Scientist: I'll start with the two sequences. The target is a 3-hydroxyacyl-[acyl-carrier-protein] dehydratase from the bacterium Dyadobacter, an enzyme of fatty acid synthesis, though this may be only one domain of it.

Target: MFLNSLYTVRSIDQEEGVIMAEIRLDASHPIYRGHFPGMPVTPGVIQLEIVKEIMQQHLGRKLRLKNMRTCKFLQILNPEETPVVNIGIKFTDGEFLEVMSSGSFKETVYFKAQSSYA

The binder is an antibody Fv, with each chain numbered straight through from its first residue.

Starting design: VH: QVQLVQSGAEVRKPGASVTVSCKTSGYTSTNRKTVWVRQAPGQGLEWMGVISPSSGDAYFAQKFKGRVTLTRDTSTSTVFMELSSLRSDDTAIYYCARGGFNKEYLFFAYGLDFWGQGTLVTVSS VL: DIVMTQSPLSLPVTPGEAASISCRSSQSLLNNDGYNYLDWYLQKPGQSPQLLIYLVSNRHTGVPHRFSGSGSGTEFTLKISRVEAEDVGVYYCMQGRGDRTFGQGTKVEIK

The two are predicted to dock like this:
Amino acid sequence: MFLNSLYTVRSIDQEEGVIMAEIRLDASHPIYRGHFPGMPVTPGVIQLEIVKEIMQQHLGRKLRLKNMRTCKFLQILNPEETPVVNIGIKFTDGEFLEVMSSGSFKETVYFKAQSSYA
Amino acid sequence: QVQLVQSGAEVRKPGASVTVSCKTSGYTSTNRKTVWVRQAPGQGLEWMGVISPSSGDAYFAQKFKGRVTLTRDTSTSTVFMELSSLRSDDTAIYYCARGGFNKEYLFFAYGLDFWGQGTLVTVSS
Amino acid sequence: DIVMTQSPLSLPVTPGEAASISCRSSQSLLNNDGYNYLDWYLQKPGQSPQLLIYLVSNRHTGVPHRFSGSGSGTEFTLKISRVEAEDVGVYYCMQGRGDRTFGQGTKVEIK
């Protein structure tokens, strides 16, 4: 679990089927020593895990990834350069939770993903 | 109902400072950016800066760096714009506006979809 | 800063006629996500600006279908298919690729 370790949630709410969150990354977190000395990089799998953790916190339920339909990492997320990230999550709850997610700051998009969870 | 309600008109002398408030309602102000735009008499629109109400982080157009301060009070859902070292060419209507969010594409920084009523600031000797 | 240049700056129209406003940017507005960050606003006389079109061609809620936007890269156009009296005011484009900047405005008025 990375919540309150790698990052903190500064705000989280929901507007018309979309979860909107603002998070702050901790550039001093030990994960960045392995990724990489002198140039910290937030691994893509961790960016996706952040999305899952935000949904679990906000929806109050455990989630297990069923399917990753698309996943694009458009820009390297360096927590020293970009410690604040806006997370958008559009979801539709049915047999599975269908999810579209993104991470961005200002005009820069860092990732986009389409996934489903049980 | 989304509303942005600004404080009333102000008159200042050159060299002074002014603060304009923008009270928001009808949405969660913590996740929507608040943008400041001004319009001098008979002139076009000029972007000044943006603040995130949740974090208080603010970003400014290069022209205004060092003179503009953006702050917020989350308990009252209010954003404040302070402009210092006023000059006569700072006479303008100052607007606050809500930063857009495109639900289809999950973008946080497009379109200014709701605007305050504007606040006239007059700088004269 | 990205400079936005509108033409014409003044556009007298007869109600029922079409109108077209151009907006040119000094740099491409295409973002790393594949979208062009160009919006259009209308400021009616005595009012605050209002959003008409976002991301080049998407009408904001409640905007009549007579308004349409197009373009890419550095060249963008707002069209009004049949101008109505309520369409008078000043039209602005705005870019969202960097520090936001507006065009100079196009004043649309009834002649």

Where does it sit?

Colleague: Structures and rankings alike are computed here, so experiments could show something different. In the model, VH covers a strand surface rich in acidic residues. VH Arg32 and Arg98 pair with the target's Glu15, VH Lys103 with its Glu16, and VH Asp57 with its Arg10. VH Phe101, Leu106 and Phe108 cover a less polar patch around the target's Met20, Gly88 and Met100. VL sits at the target's Glu107 to Val109, where VL Asn31 and Asn32 hydrogen-bond to the backbone.

Scientist: What consequence does VH p.Phe101Thr/VL p.Asn31Arg have for binding? One replacement is in CDR-H3, the other in CDR-L1.

Colleague: Binding is predicted to become much weaker, so the parent stays as it is. VH Phe101 packs on the target's Val18 and Met20, and VL Asn31 hydrogen-bonds to the backbone of its Glu107. The variant gives no dependable model of either new side chain. Thr is smaller and lacks the aromatic ring, which may leave the Met20 patch poorly covered, but the pair can't be separated.

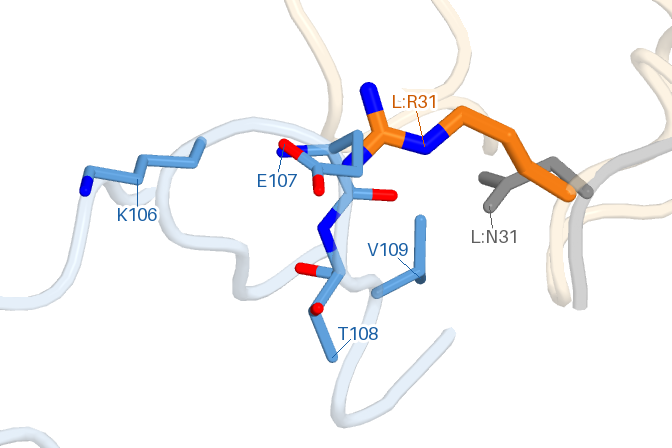
VL p.Asn31Arg laid onto the earlier design's pose, with the old side chain in gray, the new one in orange, and the target's Lys106, Glu107, Thr108 and Val109 in blue. These views use one predicted model apiece and draw its polar contacts as dashes; the text counts only contacts that most of the models share.

Scientist: Which direction does binding move with VH p.Ser55His, in CDR-H2?

Colleague: Nowhere, by the prediction; it stays about flat, and the parent is kept. VH Ser55 only grazes the target's Arg10 and Glu22, whereas His55 packs against both and hydrogen-bonds to them. Meanwhile VH Ser54 loses its hydrogen bond to Glu22, and VH Arg98 its salt bridge with Glu15. The new contacts are probably offset by those losses.

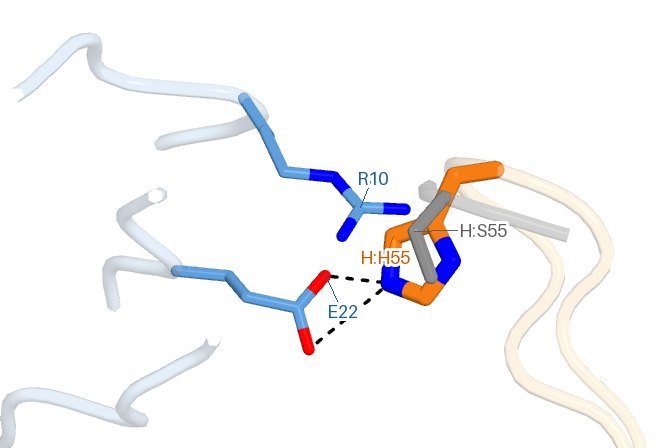
VH p.Ser55His beside the target's Arg10 and Glu22.

Scientist: If VH p.Glu104Arg/p.Phe108Trp were made, both in CDR-H3, would you call the result a stronger or weaker binder?

Colleague: Neither; it is modelled as comparable to before, and it isn't carried forward. Residue 104 makes only a glancing contact with the target's Met100, whether Glu or Arg. Trp108 keeps all of Phe108's neighbors: the target's Met20, Asn86, Ile87 and Gly88. One large aromatic side chain seems able to stand in for the other, even though VH Arg98 loses its salt bridge with Glu15.

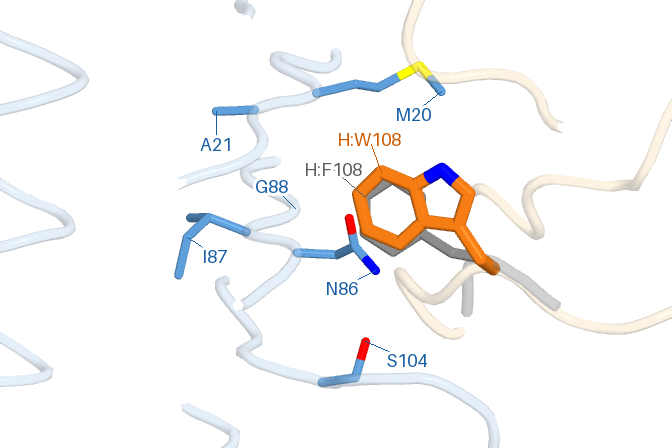
VH p.Phe108Trp with the target's Met20, Ala21, Asn86, Ile87, Gly88 and Ser104.

Scientist: If VH p.Ser55Ala/VL p.Asn31Ala went into the binder, would the complex be more or less stable?

Colleague: Much less stable, according to the prediction, so the parent stands. VH Ser55 has little contact to lose. VL Asn31 has its hydrogen bond to the backbone of the target's Glu107, which the Ala side chain can't make. That loss may matter, but neither replacement can be placed reliably and they were made together, so this remains a suspicion.

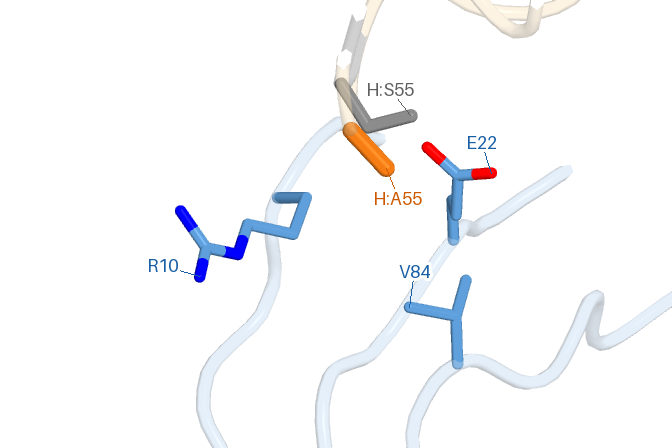
VH p.Ser55Ala near the target's Arg10, Glu22 and Val84.

Scientist: Would VH p.Ser54Ala/p.Phe107Leu disrupt binding? That's one replacement in CDR-H2 and one in CDR-H3.

Colleague: No, it is predicted to enhance binding, and both replacements go into the new parent. The contacts don't explain why. VH Ser54 gives up a hydrogen bond to the target's Glu22, and Ala54 merely grazes Ser11. VH Phe107 packs on the target's Val109, while Leu107 has no lasting contact. VH Arg98 also loses its bridge to Glu15; the one gain is VH Ser29 packing on Glu15. Which replacement helps is unknown.

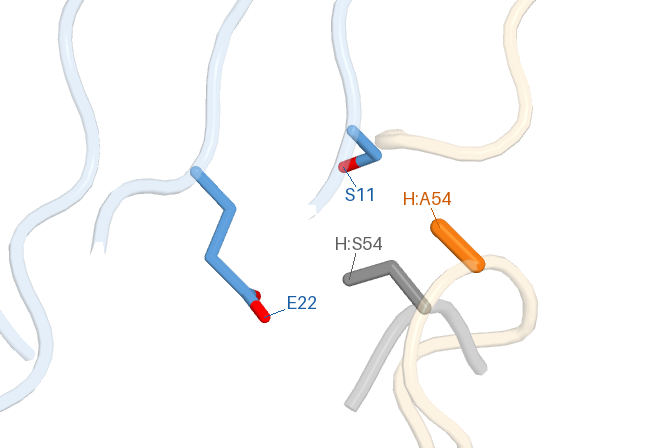
VH p.Ser54Ala with the target's Ser11 and Glu22.

Scientist: From that parent, what consequence does VL p.Gly96Lys/p.Arg97Tyr, in CDR-L3, have for binding?

Colleague: Binding is expected to become weaker, so neither is kept. Both positions lie at the margin of the target's Glu107 and touch it only lightly before and after. VL Arg100 even gains a salt bridge with Glu107. Across the interface, though, VH Ser29 loses its packing on Glu15 and VH Asn31 its hydrogen bond to Asp13. Those losses fit the decline, but nothing shows how the VL replacements would cause them.

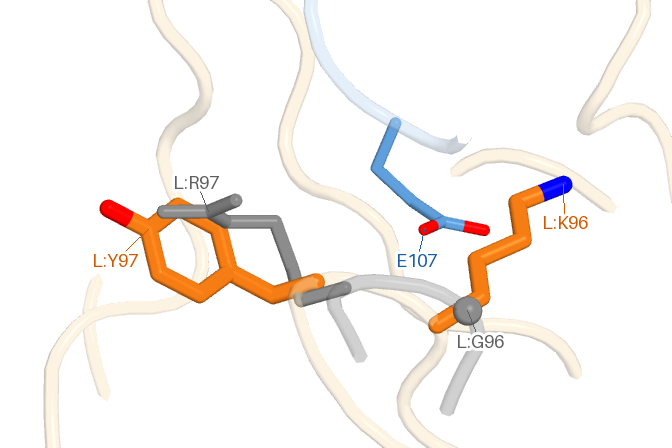
VL p.Gly96Lys/p.Arg97Tyr beside the target's Glu107.

Scientist: Which direction does binding move with VH p.Ser29Tyr/p.Asn31Leu, both in CDR-H1?

Colleague: Downward, in the prediction, and the parent is unchanged. VH Ser29 hydrogen-bonds to the target's Asp13 and packs on Glu15; Tyr29 holds no steady contact. VH Asn31 hydrogen-bonds to Ser11, Asp13 and the backbone of Met20. Leu31 still packs on the target's Ser11, Ile12, Asp13 and Met20, but its nonpolar side chain can't hydrogen-bond, a likely handicap beside polar and acidic residues. The two effects aren't separated.

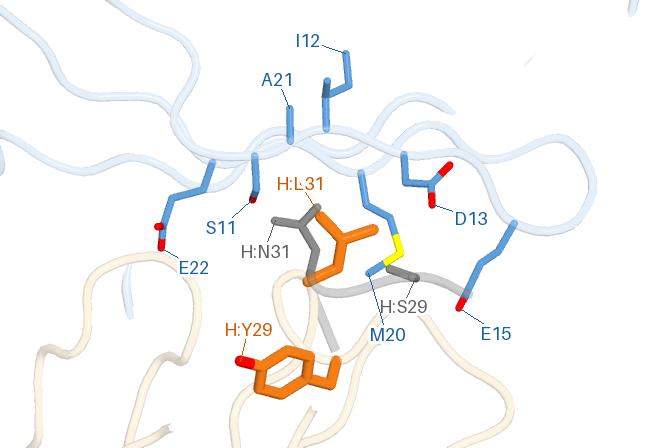
VH p.Ser29Tyr/p.Asn31Leu among the target's Ser11, Ile12, Asp13, Glu15, Met20, Ala21 and Glu22.

Scientist: If VL p.Asp33Val were made in CDR-L1, would you call the result a stronger or weaker binder?

Colleague: Neither; the two are predicted to be about equal, so Asp33 stays. It packs on the target's Val109, and Val33 packs on both Leu74 and Val109. A nonpolar side chain plausibly suits those two neighbors. There are extra contacts elsewhere too, including a salt bridge from VH Lys33 to the target's Glu22, yet the ranking doesn't rise with them.

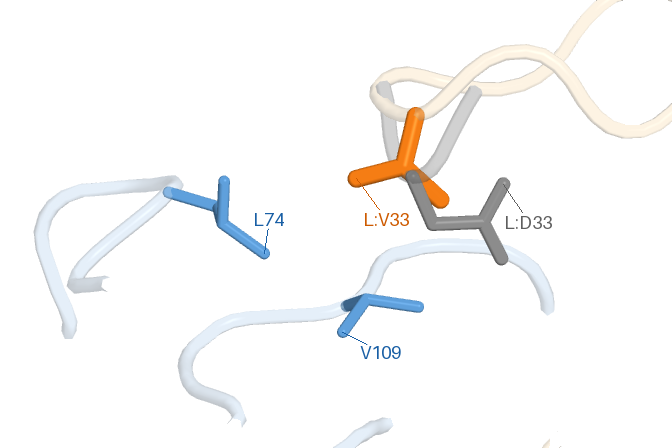
VL p.Asp33Val with the target's Leu74 and Val109.

Scientist: If VL p.Tyr37Phe went into the binder, would the complex be more or less stable? This is CDR-L1 again.

Colleague: More stable, by the prediction, and Phe37 joins the parent. Since it is the only replacement, the gain belongs to it. Tyr37 lightly touches the target's Glu107 and Val109; Phe37 packs firmly on Glu107. Nearby, VL Asn31 now packs on Glu107, VL Asn32 on Thr108 and VL Asp33 on Leu74. Removing the hydroxyl leaves a less polar ring, which may let this loop settle more closely.

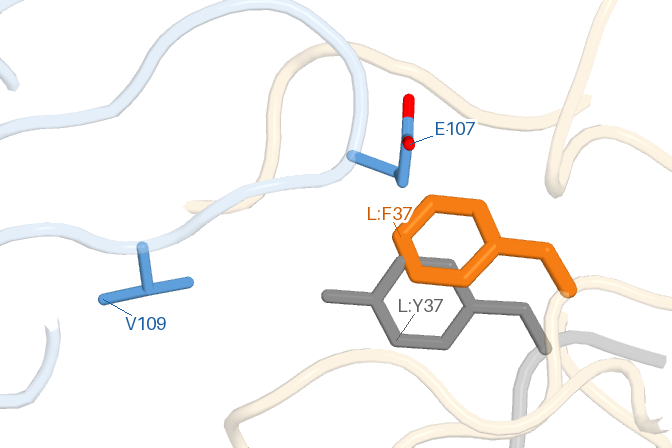
VL p.Tyr37Phe beside the target's Glu107 and Val109.

Scientist: Would VL p.Arg97Ala, in CDR-L3, disrupt binding?

Colleague: No, binding looks undisturbed in the prediction, though with no gain the parent keeps Arg97. That Arg packs on the target's Glu107 and forms a salt bridge with it, while Ala97 scarcely reaches it. Opposite charges make a sensible pair, but this one appears to add little, perhaps because other VL residues already hold Glu107.

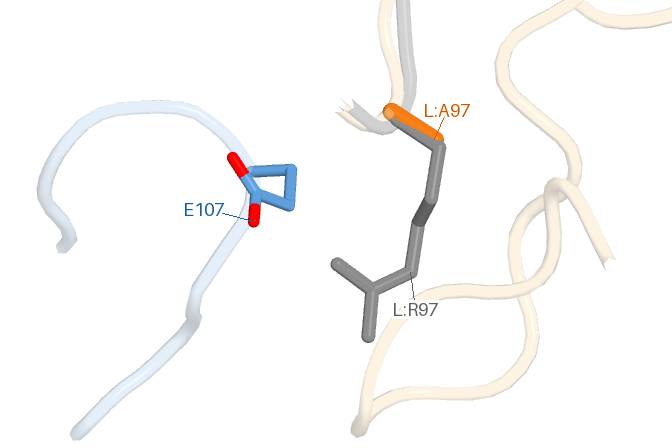
VL p.Arg97Ala at the target's Glu107.

Scientist: What consequence does VH p.Ser29Arg/VL p.Asp33Tyr have for binding, one in CDR-H1 and the other in CDR-L1?

Colleague: Binding is predicted to become weaker, so neither is adopted. VH Ser29 swaps a hydrogen bond to the target's Asp13 and packing on Glu15 for Arg29 packing on Asp13 alone. VL Asp33 now has a salt bridge with the target's Lys112. Tyr33 keeps the packing on Leu74, Val109 and Lys112 but has no negative charge to pair with that Lys. Either change could contribute, as could VH Asn31 losing its hydrogen bond to Asp13.

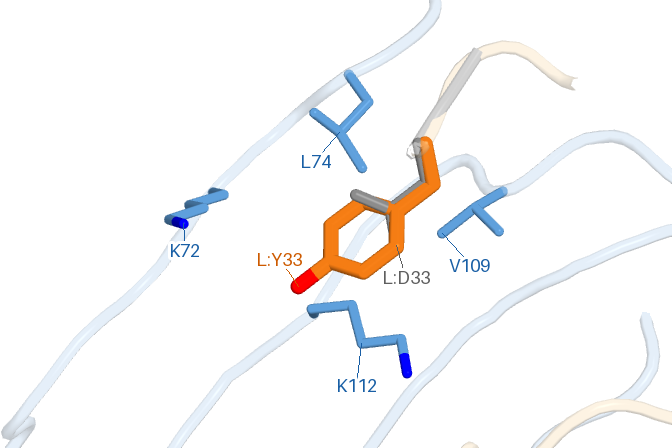
VL p.Asp33Tyr with the target's Lys72, Leu74, Val109 and Lys112.

Scientist: Which direction does binding move with VH p.Phe101Tyr/p.Tyr110Arg, both in CDR-H3?

Colleague: Upward, in the prediction, and both replacements enter the parent. Tyr101 keeps its packing on the target's Met20 but drops Val18. Residue 110 has no steady target contact as Tyr or as Arg. Around them, VH Lys103 gains a salt bridge with the target's Glu15, Leu106 packs on Lys90, and Leu107 packs on Val109, while Phe108 lets go of Ile87 and Gly88. The Lys103 charge pair may help, but credit can't be divided between the replacements.

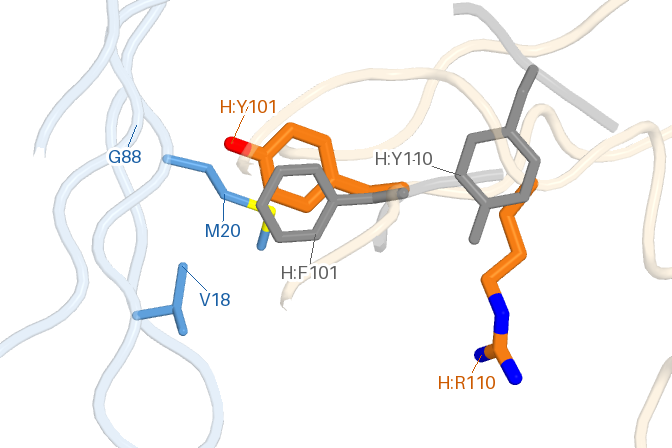
VH p.Phe101Tyr/p.Tyr110Arg with the target's Val18, Met20 and Gly88.

Scientist: If VH p.Glu104Trp/VL p.Phe37His were made, would you call the result a stronger or weaker binder?

Colleague: Much weaker, as predicted, so the parent remains. VH Glu104 only brushes the target's Met100, while VL Phe37 packs on Glu107. Neither new side chain has a trustworthy position in the model. His is more polar than Phe and may suit the spot less well, but the bulky Trp104 could equally be to blame.

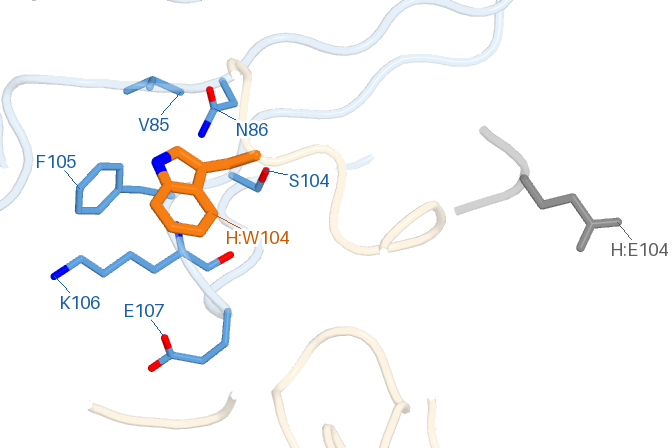
VH p.Glu104Trp laid onto the earlier design's pose, near the target's Val85, Asn86, Ser104, Phe105, Lys106 and Glu107.

Scientist: If VH p.Arg110Tyr/VL p.Phe37Tyr went in, restoring the starting residue at both positions, would the complex be more or less stable?

Colleague: Much less stable, the prediction says, so Arg110 and Phe37 stay. VH residue 110 again touches nothing steadily, and Tyr37 still packs on the target's Glu107. The losses lie nearby: VH Lys103 to Glu15, VH Leu107 to Val109, and VL Asn31's packing on Glu107. VH Lys33 gains a hydrogen bond to Asn86, among other contacts. The result agrees with the earlier preference for Phe37, but the contacts don't account for so large a drop.

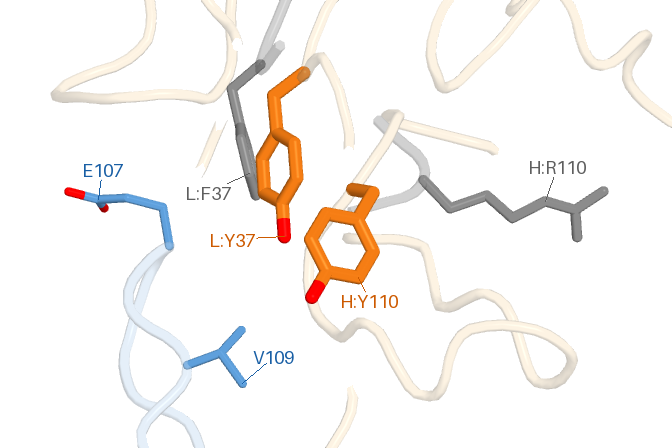
VH p.Arg110Tyr/VL p.Phe37Tyr with the target's Glu107 and Val109.

Scientist: Would VH p.Ala54Arg/p.Asp57Ser, both in CDR-H2, disrupt binding?

Colleague: Yes, binding is predicted to be badly disrupted, and the parent is kept. VH Ala54 lightly touches the target's Arg10 and Ser11. VH Asp57 forms a salt bridge with Arg10, despite lying close to the like-charged Glu22. The variant puts a positive charge near Arg10 and removes the negative one that pairs with it, a plausible cause of trouble. Neither side chain is placed with confidence, and their shares are unknown.

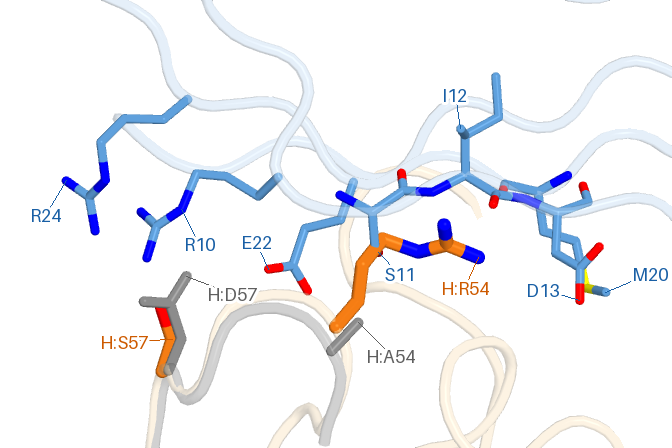
VH p.Ala54Arg/p.Asp57Ser laid onto the earlier design's pose, near the target's Arg10, Ser11, Ile12, Asp13, Met20, Glu22 and Arg24.

Scientist: What consequence does VH p.Leu107Phe/VL p.Asn32Asp have for binding?

Colleague: Binding is predicted to become much weaker, so neither is taken up. VH Leu107 packs on the target's Val109, but Phe107 packs on Lys112 instead. VL Asn32 packs on Thr108 and hydrogen-bonds to the backbone of Val109; Asp32 keeps no steady contact. The salt bridges from VH Lys33 to Glu22 and from VH Asp57 to Arg10 go as well. Losing Asn32's hold is a likely part of it, though Phe107 may share the blame.

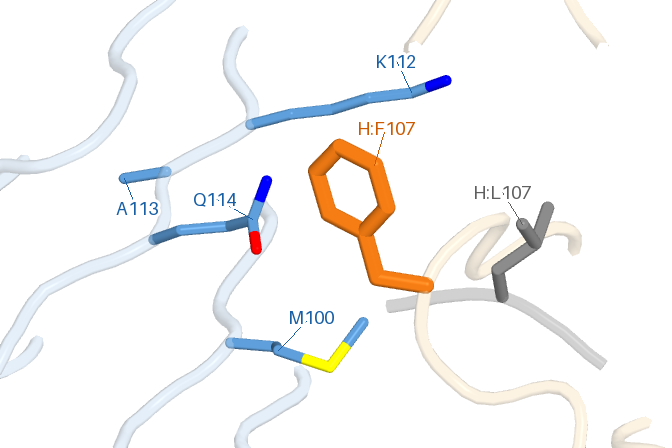
VH p.Leu107Phe with the old binder laid onto the new pose, near the target's Met100, Lys112, Ala113 and Gln114.

Scientist: So which design ends up best?

Colleague: The parent as it now stands: the starting design with VH p.Ser54Ala/p.Phe101Tyr/p.Phe107Leu/p.Tyr110Arg and VL p.Tyr37Phe. It is predicted to bind far better than the start.

Final design: VH: QVQLVQSGAEVRKPGASVTVSCKTSGYTSTNRKTVWVRQAPGQGLEWMGVISPASGDAYFAQKFKGRVTLTRDTSTSTVFMELSSLRSDDTAIYYCARGGYNKEYLLFARGLDFWGQGTLVTVSS VL: DIVMTQSPLSLPVTPGEAASISCRSSQSLLNNDGYNFLDWYLQKPGQSPQLLIYLVSNRHTGVPHRFSGSGSGTEFTLKISRVEAEDVGVYYCMQGRGDRTFGQGTKVEIK

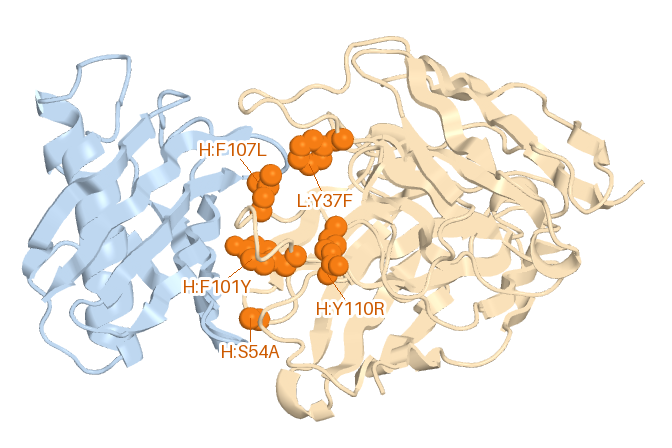
The whole final complex, with the target in pale blue, the binder in pale orange, and the side chains that differ from the start as orange spheres.

Scientist: What does this target want from a binder?

Colleague: The predictions favor charge pairing on the VH side. VH Arg32, Lys33 and Lys103 face the target's Glu15, Glu16 and Glu22, so positive side chains fit there, though none was replaced. VH Asp57 offers Arg10 a negative partner; losing it while adding Arg54 goes badly. At VH 29 and 31, small polar residues look preferable to the larger or nonpolar ones tried.

For the less polar patch, the models favor an aromatic residue at VH 101 and 108: Phe and Tyr both serve at 101, Phe and Trp at 108. VH Leu106 packs there too but is untested. Leu at VH 107 is in a pair that helps, and Phe there is in one that hurts.

On the VL side, keep Asn31 and Asn32 for the target's backbone at Glu107 and Val109. Every replacement tried there ranks far worse, though always alongside another edit. Phe at VL 37 has the clearest support, because it helps on its own. VL Arg97 can become Ala without predicted cost, and VL Asp33 tolerates Val in an earlier parent, before its salt bridge with Lys112 appears.

What to avoid is a positive charge near Arg10, or giving up those Asn side chains. Nor should contacts simply be counted: VH Ser55His gains several and ranks no better, while VH p.Ser54Ala/p.Phe107Leu loses some and ranks higher.